# Reading nanobody mutations against an actinomycete phosphatidylinositol-4-phosphate 5-kinase

Target, a phosphatidylinositol-4-phosphate 5-kinase from Actinomycetes (possibly a single domain): MTTMRVEYDDVETEDDLRVTHQGKPFTGEVVERAPGGQVVALTTYFEGMEDGPAAEWYPTGERKAEGAVSYGTAIGVHQTWHRNGTLATHDEFDPKGKLLVRRRWDENGAVLEDRTHHG

Starting nanobody: QLQLVESGGGLVQPGGSLRLSCEASGSISSIHDMAWYRQAPGKQRELVAWIDIDDSRVYADSVKGRFTISRDNAKNTVYLQMNSLRPEDTAIYYCAADVTVRGYIYEHWGKGTPVTVSS

Computed backbone of the complex, before any changes:
């Protein structure tokens, strides 16, 4: 199965973050690049709505963020990393976007937050 | 740009009431949990009240029965109704929210609104 991928500069983004390409609601991946050509963001769309995997990288190429959304709502595991490559956040969402787990660390790995949603 | 703007703070006598509001504005795919925190001078910031995407609510023990958190998803706004206010409720109150933008979840904070309870 082939996923269409287009550049951020080739799409139109509405105020509500819906995306069109060549005048039509877009399905596929949109990539954004730093001036040197390094991919810094990837967002997945279905019929103009954010749906599927998303990722960010620092301009120097290190991973920055990964996660997924279902029609704009965060689901599953979301993680971010500090510039030095250590894990900064770990969130888990259920399929309706309810936060189940939140963990946060500073750049040295010290725990800043460790919370499990009650209920 | 995404902004959280608190309002409704001020000076009030012990036993009085205030209603805080926090409106999220900008390009937002979805808002997950929202919360109120407070910080008195010389103290650590503490959670006051928290509301999830499914309207589940959590309160600090010190405010249970006196404060009520609620949200209006049509207005991207969270409220804190503060009744039976005491001098120890004096603090800067901060709004926080987890929002998705372009497939990523971000925690945002307002600049705070001061609440002073004194005779």
């Amino acid at each position: 199965m082939t996923t269409m991928r287009v550049e951020y500069d080739d799409v139109e983004t509405e105020d509500d973050l819906r995306v069109t390409h060549q005048g039509k609601p877009f399905t596929g991946e949109v990539v954004e690049r730093a001036p040197g050509g390094q991919v810094v963001a990837l967002t997945t769309y279905f019929e103009g709505m954010e749906d599927g995997p998303a990722a960010e990288w620092y301009p120097t190429g290190e991973r920055k963020a990964e996660g997924a959304v279902s029609y704009g709502t965060a689901i599953g595991v979301h993680q971010t990393w500090h510039r030095n490559g250590t894990l900064a956040t770990h969130d888990e969402f259920d399929p309706k976007g309810k936060l189940l787990v939140r963990r946060r660390w500073d750049e040295n790995g010290a725990v800043l937050e460790d919370r499990t949603h009650h209920g | 740009q995404l902004q959280l703007v608190e309002s409704g703070g001020g000076l009030v006598q012990p036993g009085g009431s205030l209603r805080l509001s926090c409106e999220a504005s900008g390009s937002i795919s979805s808002i997950h949990d929202m919360a109120w925190y407070r910080q008195a001078p010389g103290k650590q910031r503490e959670l006051v009240a928290w509301i999830d995407i499914d309207d589940s609510r959590v309160y600090a023990d010190s405010v249970k029965g006196r404060f009520t958190i609620s949200r209006d998803n049509a207005k991207n706004t969270v409220y804190l109704q503060m009744n039976s206010l005491r001098p120890e409720d004096t603090a800067i109150y901060y709004c926080a929210a987890d929002v998705t933008v372009r497939g990523y979840i971000y925690e945002h904070w307002g600049k705070g609104t001061p609440v002073t309870v004194s005779s």

The site was a largely β-strand surface with an acidic region (target Glu50 and Glu56), a mostly nonpolar patch (target Ala74, His78 and Phe93) and several basic residues (target Lys98, Arg102 and Arg104). The nanobody's CDR1 lay along target Gly72 to Ala74, CDR2 gathered around target Lys98, and CDR3 reached from the glutamates to the arginines.

All structures and binding changes here came from computation, not experiment. Numbering is sequential along each chain and follows no antibody scheme. Each variant was built on, and compared with, the best design up to that point, called the template.

## Asp52Ser

Asp52Ser in CDR2 was predicted to be tolerated. Serine still rested against target Lys98 but could not keep the aspartate's salt bridge, and binder Tyr106 lost its hydrogen bond to target Glu56. Binder Asp54 also paired with that lysine, which may have cushioned the change. The template kept Asp52.

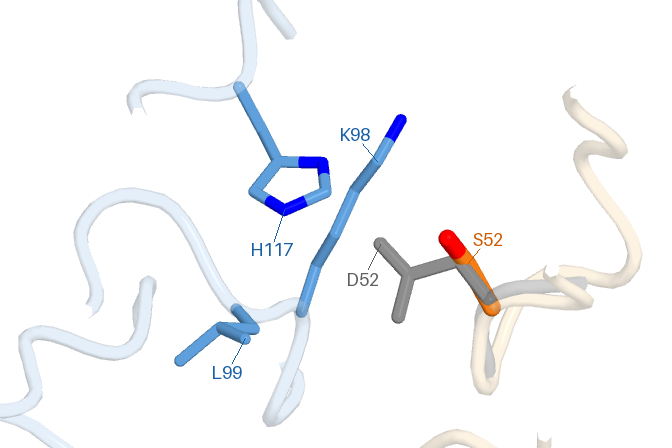
Asp52Ser, with the old side chain in gray, the new one in orange, and target Lys98, Leu99 and His117 in blue. These views use one predicted model apiece and draw its polar contacts as dashes; the discussion ignores those that don't recur across predictions.

## His32Asp

With His32Asp in CDR1, computed binding went down sharply. The histidine had lain against target Thr73, Ala74, Phe93 and Gly97, hydrogen bonding to the backbones of Ala74 and Gly97. The variant could not be placed reliably, but a short carboxylate would plausibly be costly to bury among nonpolar groups and backbone carbonyls.

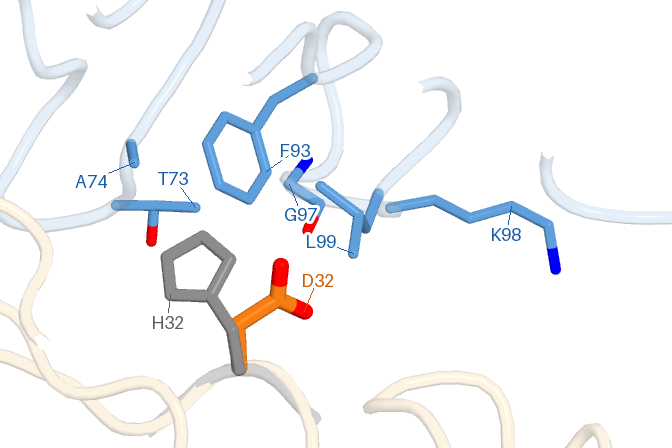
His32Asp laid onto the template's pose, near target Thr73, Ala74, Phe93 and Gly97.

## Ser56Arg and Ile105Arg

Ser56Arg in CDR2 and Ile105Arg in CDR3 together gave a predicted loss. The serine had hydrogen bonded to target Lys98, while the isoleucine covered target Ala74, His78 and Phe93. No dependable binding geometry emerged. Repulsion from the lysine and a charge forced onto the nonpolar patch were both possible causes.

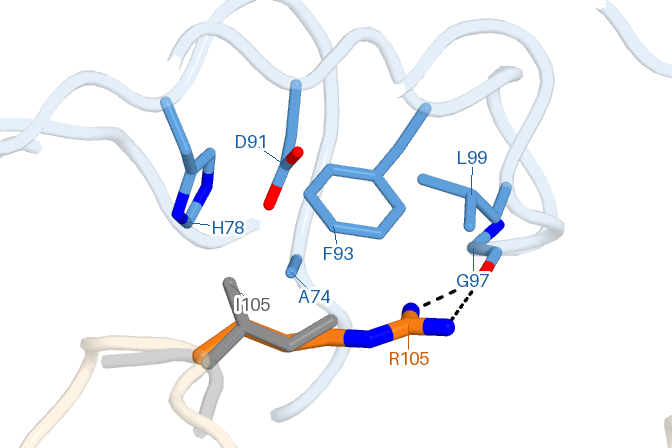
Ile105Arg with target Ala74, His78, Asp91 and Phe93.

## Ser30Arg and His32Asn

Predicted affinity was lower for the CDR1 pair Ser30Arg and His32Asn.

Binder Ser30 had hydrogen bonded to the backbone of target Gly72, and the new side chains' positions were uncertain. Arginine may have crowded that loop, or asparagine may have been too short to replace the histidine against target Phe93 and Gly97.

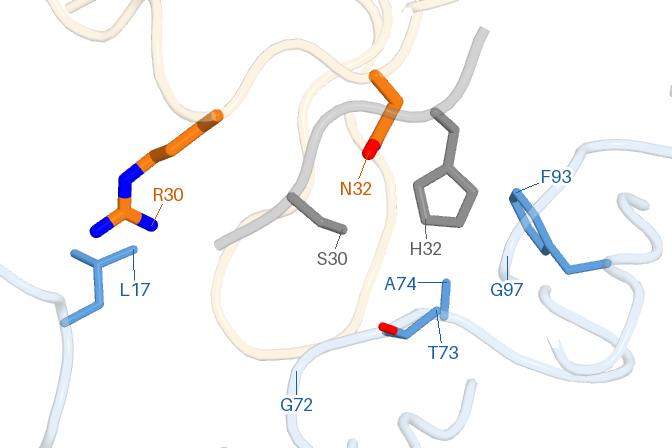
Ser30Arg and His32Asn with target Leu17, Gly72, Ala74 and Phe93.

## Ser29Asp and Tyr106Thr

Combining Ser29Asp in CDR1 with Tyr106Thr in CDR3 was predicted to be damaging. Both original residues had hydrogen bonded to target glutamates, the serine to Glu50 and the tyrosine to Glu56. The modelled complex was too uncertain to interpret, though aspartate could have repelled the first glutamate and threonine could have fallen short of the second.

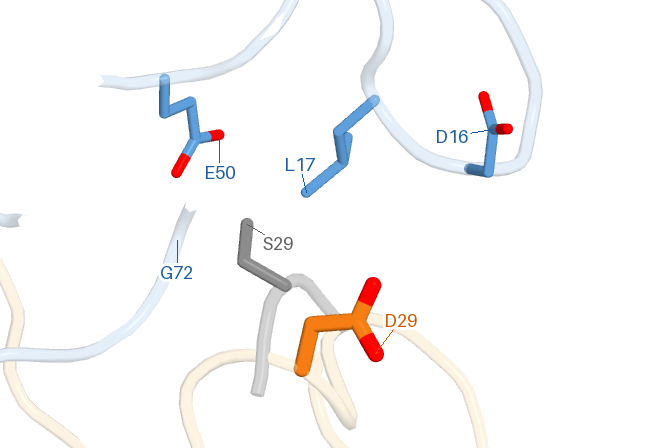
Ser29Asp superimposed on the template's pose, beside target Leu17, Glu50 and Gly72.

## Thr100Leu and Glu107Gln

Thr100Leu and Glu107Gln, both in CDR3, produced a predicted gain and were carried forward in the template. The threonine had touched target Ala74 and hydrogen bonded to the backbone of Gly72, whereas leucine settled against target Val69. Glutamine gave up the glutamate's salt bridges to target Arg102 and Arg104 and only grazed them.

Elsewhere, binder framework residue Tyr37 gained hydrogen bonds to target Glu113 and Arg115, while binder Ser29 and Ser30 lost theirs to target Glu50 and Gly72. The new nonpolar and framework contacts may have outweighed the polar losses, but neither mutation was tested alone.

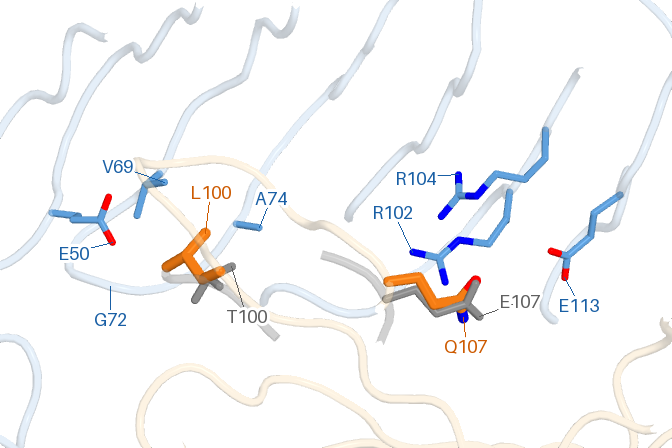
Thr100Leu and Glu107Gln with target Val69, Gly72, Arg102 and Arg104.

## Ser56Tyr and Tyr106Asn

Ser56Tyr with Tyr106Asn lowered predicted affinity. Binder position 56 exchanged its hydrogen bond to target Lys98 for contacts with His118 and Gly119 at the end of the target chain. Binder Tyr106 had only skimmed the area around target Glu56 in this template, and asparagine found no lasting partner. A possibly mobile chain end may have been a poor substitute for the lysine, though either mutation could have been responsible.

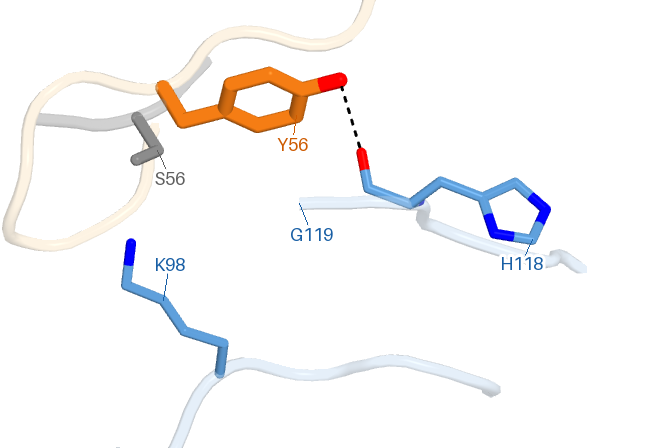
Ser56Tyr with target Lys98, His118 and Gly119.

## Leu100Phe

Leu100Phe brought a predicted loss. The ring kept the leucine's contact with target Val69 and also reached target Glu50, but binder Ile105 came away from target Ala74. Although binder His32 regained a hydrogen bond to the backbone of target Gly97, the extra bulk seemed to disturb neighbouring CDR3 packing.

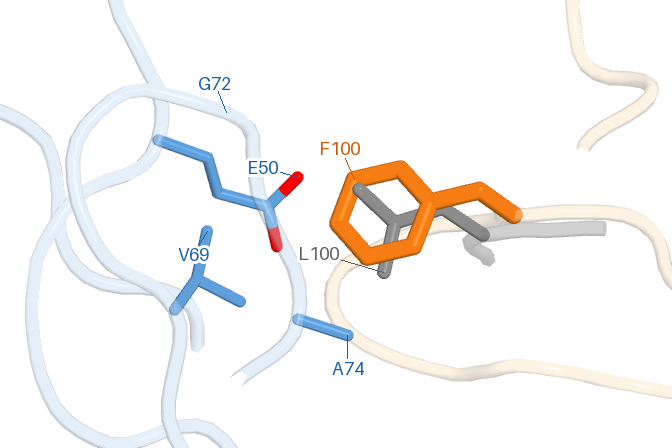
Leu100Phe with target Glu50, Val69, Gly72 and Ala74.

## Tyr104Trp

After Tyr104Trp in CDR3, computed binding went down. Tyrosine had spanned target Ala54 to Glu56 as well as Ala65 and Glu66, hydrogen bonding to the backbones of Ala55 and Glu56. Tryptophan shifted toward target Gly67 and His78 without those bonds, and binder Arg102 lost its salt bridge to target Glu56. Polar anchoring probably mattered more here than ring size.

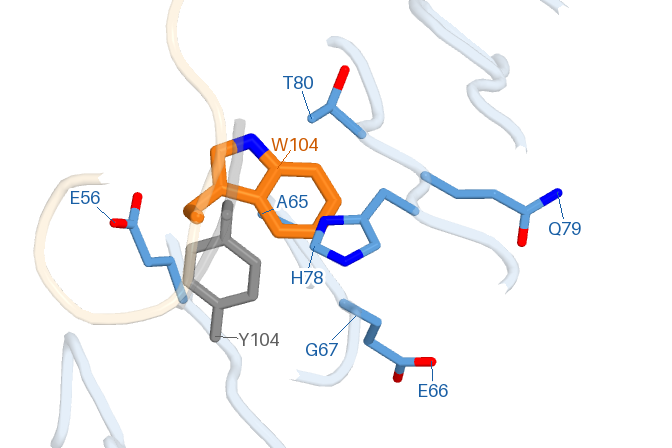
Tyr104Trp with target Glu56, Ala65, Gly67 and His78.

## Asp54Ser

Asp54Ser in CDR2 left predicted affinity about the same. A salt bridge to target Lys98 disappeared, and serine made no persistent contact in its place. As with Asp52Ser, the remaining aspartate may have been enough to satisfy the lysine. The mutation was not adopted.

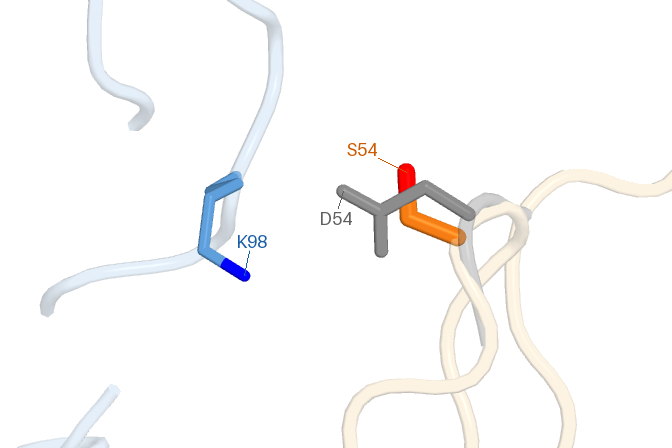
Asp54Ser beside target Lys98.

## Gly103Arg and Tyr106Met

The CDR3 mutations Gly103Arg and Tyr106Met were predicted to be severely damaging. The glycine backbone had hydrogen bonded to target Glu50, while the tyrosine made only glancing contacts. The variant had no trustworthy placement. A long side chain may not have fitted where the loop approached the target so closely, but the methionine's share was unknown.

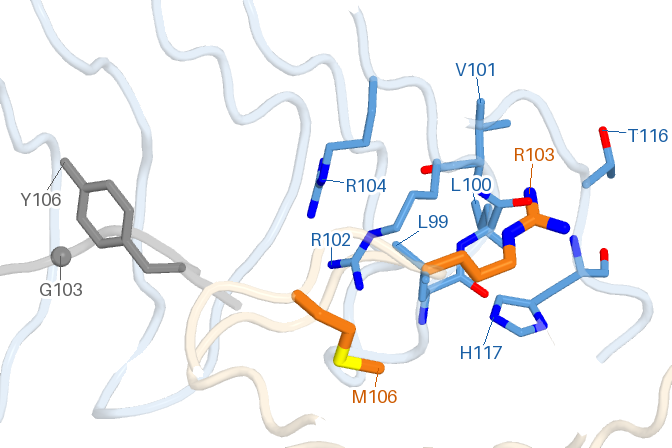
Gly103Arg and Tyr106Met laid onto the template's pose, with target Leu99, Arg102, Arg104 and His117.

## His32Lys and Tyr104Asn

His32Lys and Tyr104Asn gave a large predicted gain, and this variant became the template. Binder His32 had by now only brushed target Thr73 and Ala74. Lysine lay against target Phe93 and hydrogen bonded to the Gly97 backbone, a role suited to a long aliphatic chain with a donor at its tip.

Binder Asn104 covered less surface than tyrosine but touched target Ala65 and hydrogen bonded to Glu56 and the Gly67 backbone. Binder Ile105 and Tyr106 gained packing against target His78 and Glu56, respectively, although binder Arg102 lost a salt bridge to target Glu32. The smaller residue may have let CDR3 seat better, but the credit belonged to the pair.

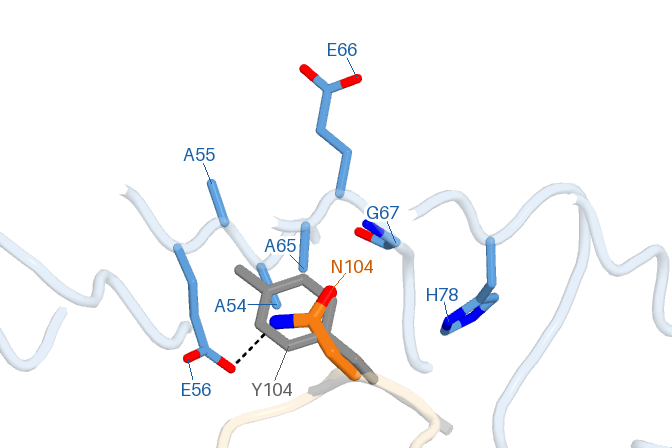
Tyr104Asn with target Glu56, Ala65, Gly67 and His78.

## Lys32Ile and Gly103Ser

For Lys32Ile with Gly103Ser, predicted affinity was lower. Isoleucine still met target Phe93, but its side chain could not hydrogen bond to Gly97. Serine touched target Val69 instead of making the glycine's backbone bond to target Glu50, and binder Ile105 lost contact with target Ala74. Either missing hydrogen bond could have contributed.

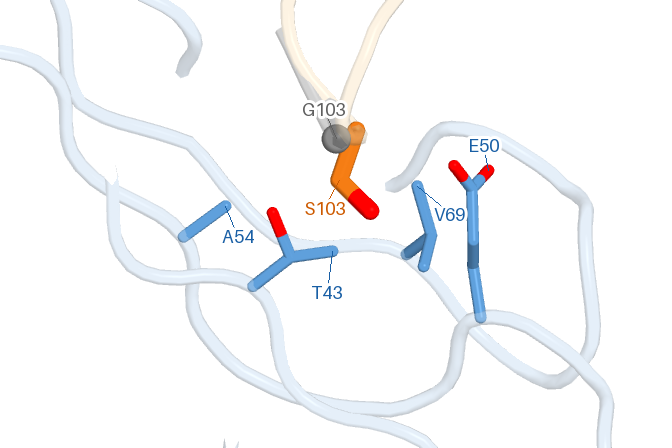
Gly103Ser with target Thr43, Glu50, Ala54 and Val69.

## Ser56Asp

Ser56Asp was predicted to be advantageous and joined the template. A hydrogen bond to target Lys98 became a salt bridge, alongside those from binder Asp52 and Asp54. Charge complementarity was the likely reason, consistent with the poorer variants carrying arginine or tyrosine here.

Contacts shifted farther away too. Binder Lys32 left target Phe93 and bonded to the Gly72 backbone, binder Arg102 reached target Ala41, and binder Ile105 drew back from target His78.

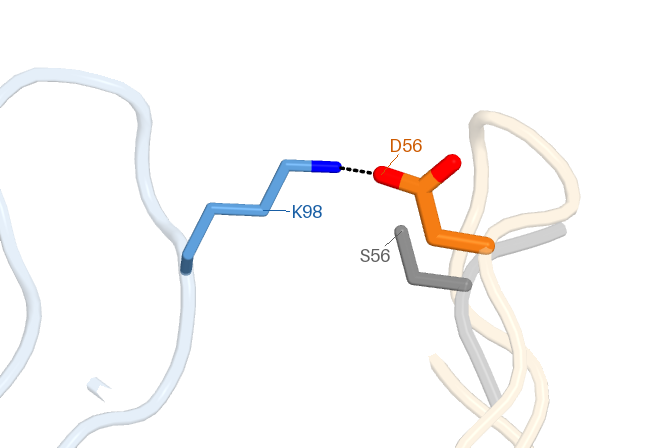
Ser56Asp beside target Lys98.

## Arg102Leu and Asn104Val

Arg102Leu and Asn104Val in CDR3 sent computed binding down. The arginine had formed a salt bridge with target Glu56, whereas leucine hardly reached the surface. Valine stayed against target Glu56 and Ala65 but lacked the asparagine's hydrogen bonds. Binder Ser29 also lost its hold on target Asp15 and Leu17. Taken together, the pair suggested that the acidic region preferred polar partners.

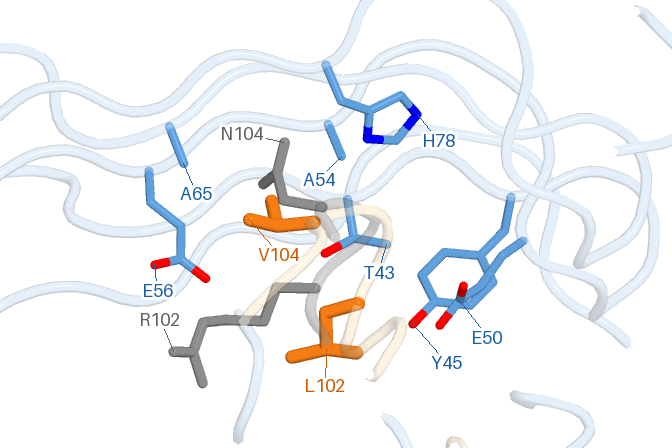
Arg102Leu and Asn104Val with target Thr43, Glu50, Glu56 and Ala65.

## Trp50Ile and Tyr106Ala

Trp50Ile in CDR2 and Tyr106Ala in CDR3 caused a large predicted loss. Tryptophan had rested on target Leu99 and His117, while isoleucine only skimmed His117 and Arg115. Alanine kept neither the tyrosine's packing nor its hydrogen bond with target Glu56. Binder Gln44 and Val58 also lost contacts with target Val111 and His117, so removing both aromatics apparently loosened a wide area.

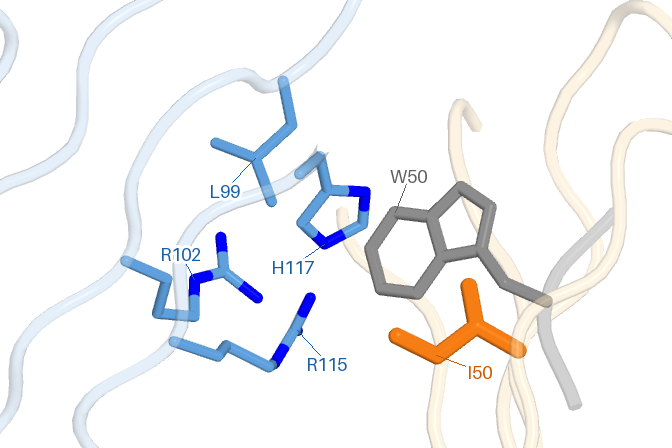
Trp50Ile with target Leu99, Arg102, Arg115 and His117.

## Asp98Ala and Gly103Asp

With Asp98Ala and Gly103Asp in CDR3, predicted affinity was far lower. Alanine removed the carboxylate that had paired with target Arg102, and the new aspartate replaced a glycine bonded to target Glu50. The variant's binding geometry was unresolved, so a lost salt bridge, crowding and charge repulsion all remained candidate explanations.

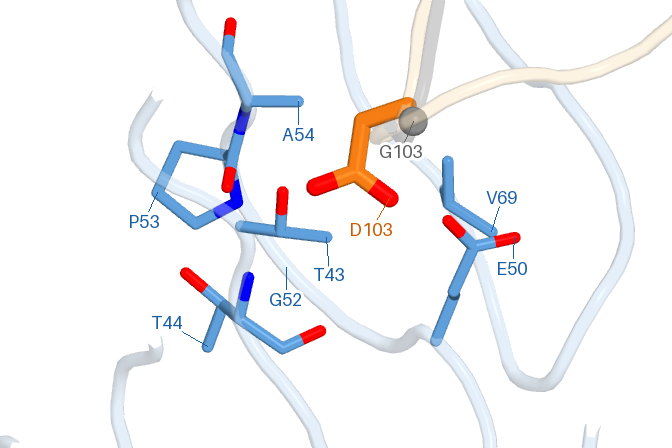
Gly103Asp superimposed on the template's pose, near target Thr43, Glu50, Ala54 and Val69.

## Ser29Val and Tyr106Asn

Ser29Val plus Tyr106Asn was predicted to be damaging. Valine lost the serine's hydrogen bond to the backbone of target Asp15 and kept only a faint contact with Leu17. Asparagine did not replace the tyrosine against target Glu56, and binder Arg102 lost packing there as well. Weaker anchoring of either loop could have explained the result.

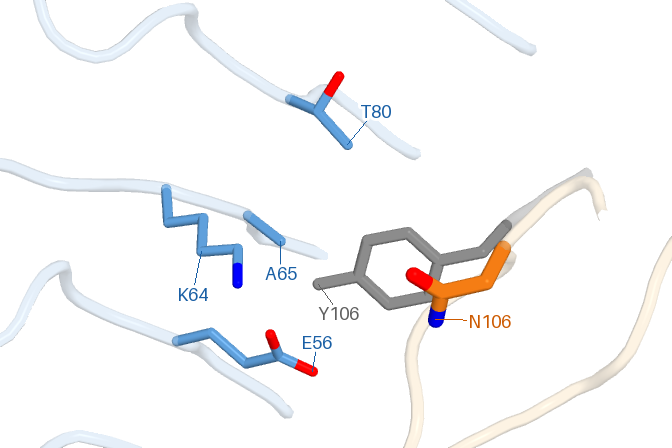
Tyr106Asn with target Glu56, Lys64, Ala65 and Thr80.

## The final design and what the target wants

The best design carried His32Lys, Ser56Asp, Thr100Leu, Tyr104Asn and Glu107Gln. Its predicted affinity was far higher than that of the starting nanobody, and its interface was modelled with confidence.

Final nanobody: QLQLVESGGGLVQPGGSLRLSCEASGSISSIKDMAWYRQAPGKQRELVAWIDIDDDRVYADSVKGRFTISRDNAKNTVYLQMNSLRPEDTAIYYCAADVLVRGNIYQHWGKGTPVTVSS

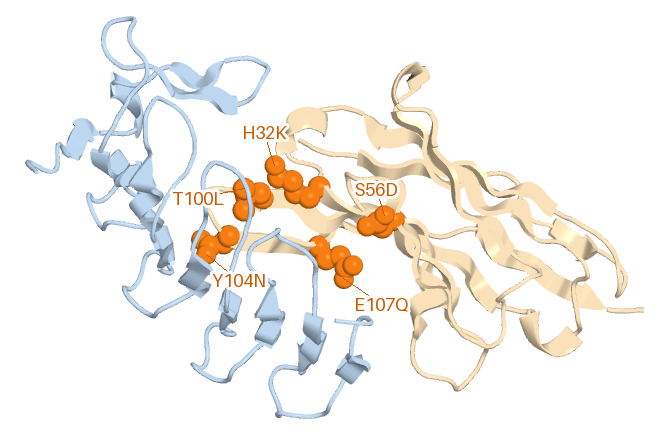
The final complex, with the target in pale blue, the binder in pale orange and the side chains that differ from the start as orange spheres.

The predictions favored matching each region's chemistry. On the basic side, that meant binder aspartates at 52, 54 and 56 around target Lys98, and binder Asp98 opposite target Arg102. Binder Asp52 and Asp54 were individually replaceable in earlier templates. On the acidic side, it meant hydrogen bond donors, with binder Arg102, Asn104 and Tyr106 converging on target Glu56 and binder Gly103 presenting its backbone to target Glu50.

Nonpolar packing came from binder Leu100 on target Val69, binder Ile105 on target Ala74 and Phe93, and binder Trp50 on target Leu99 and His117. Binder Ser29 and Lys32 held the backbone of target loops, while framework Tyr37, Gln44 and Leu47 extended the binder's footprint.

The clearest things to avoid in the binder, each predicted from a single mutation, were aspartate at 32, phenylalanine at 100 and tryptophan at 104. Every variant that replaced binder Gly103 or Tyr106 also showed a predicted loss, so the predictions favored keeping both, although each was only ever changed alongside another residue.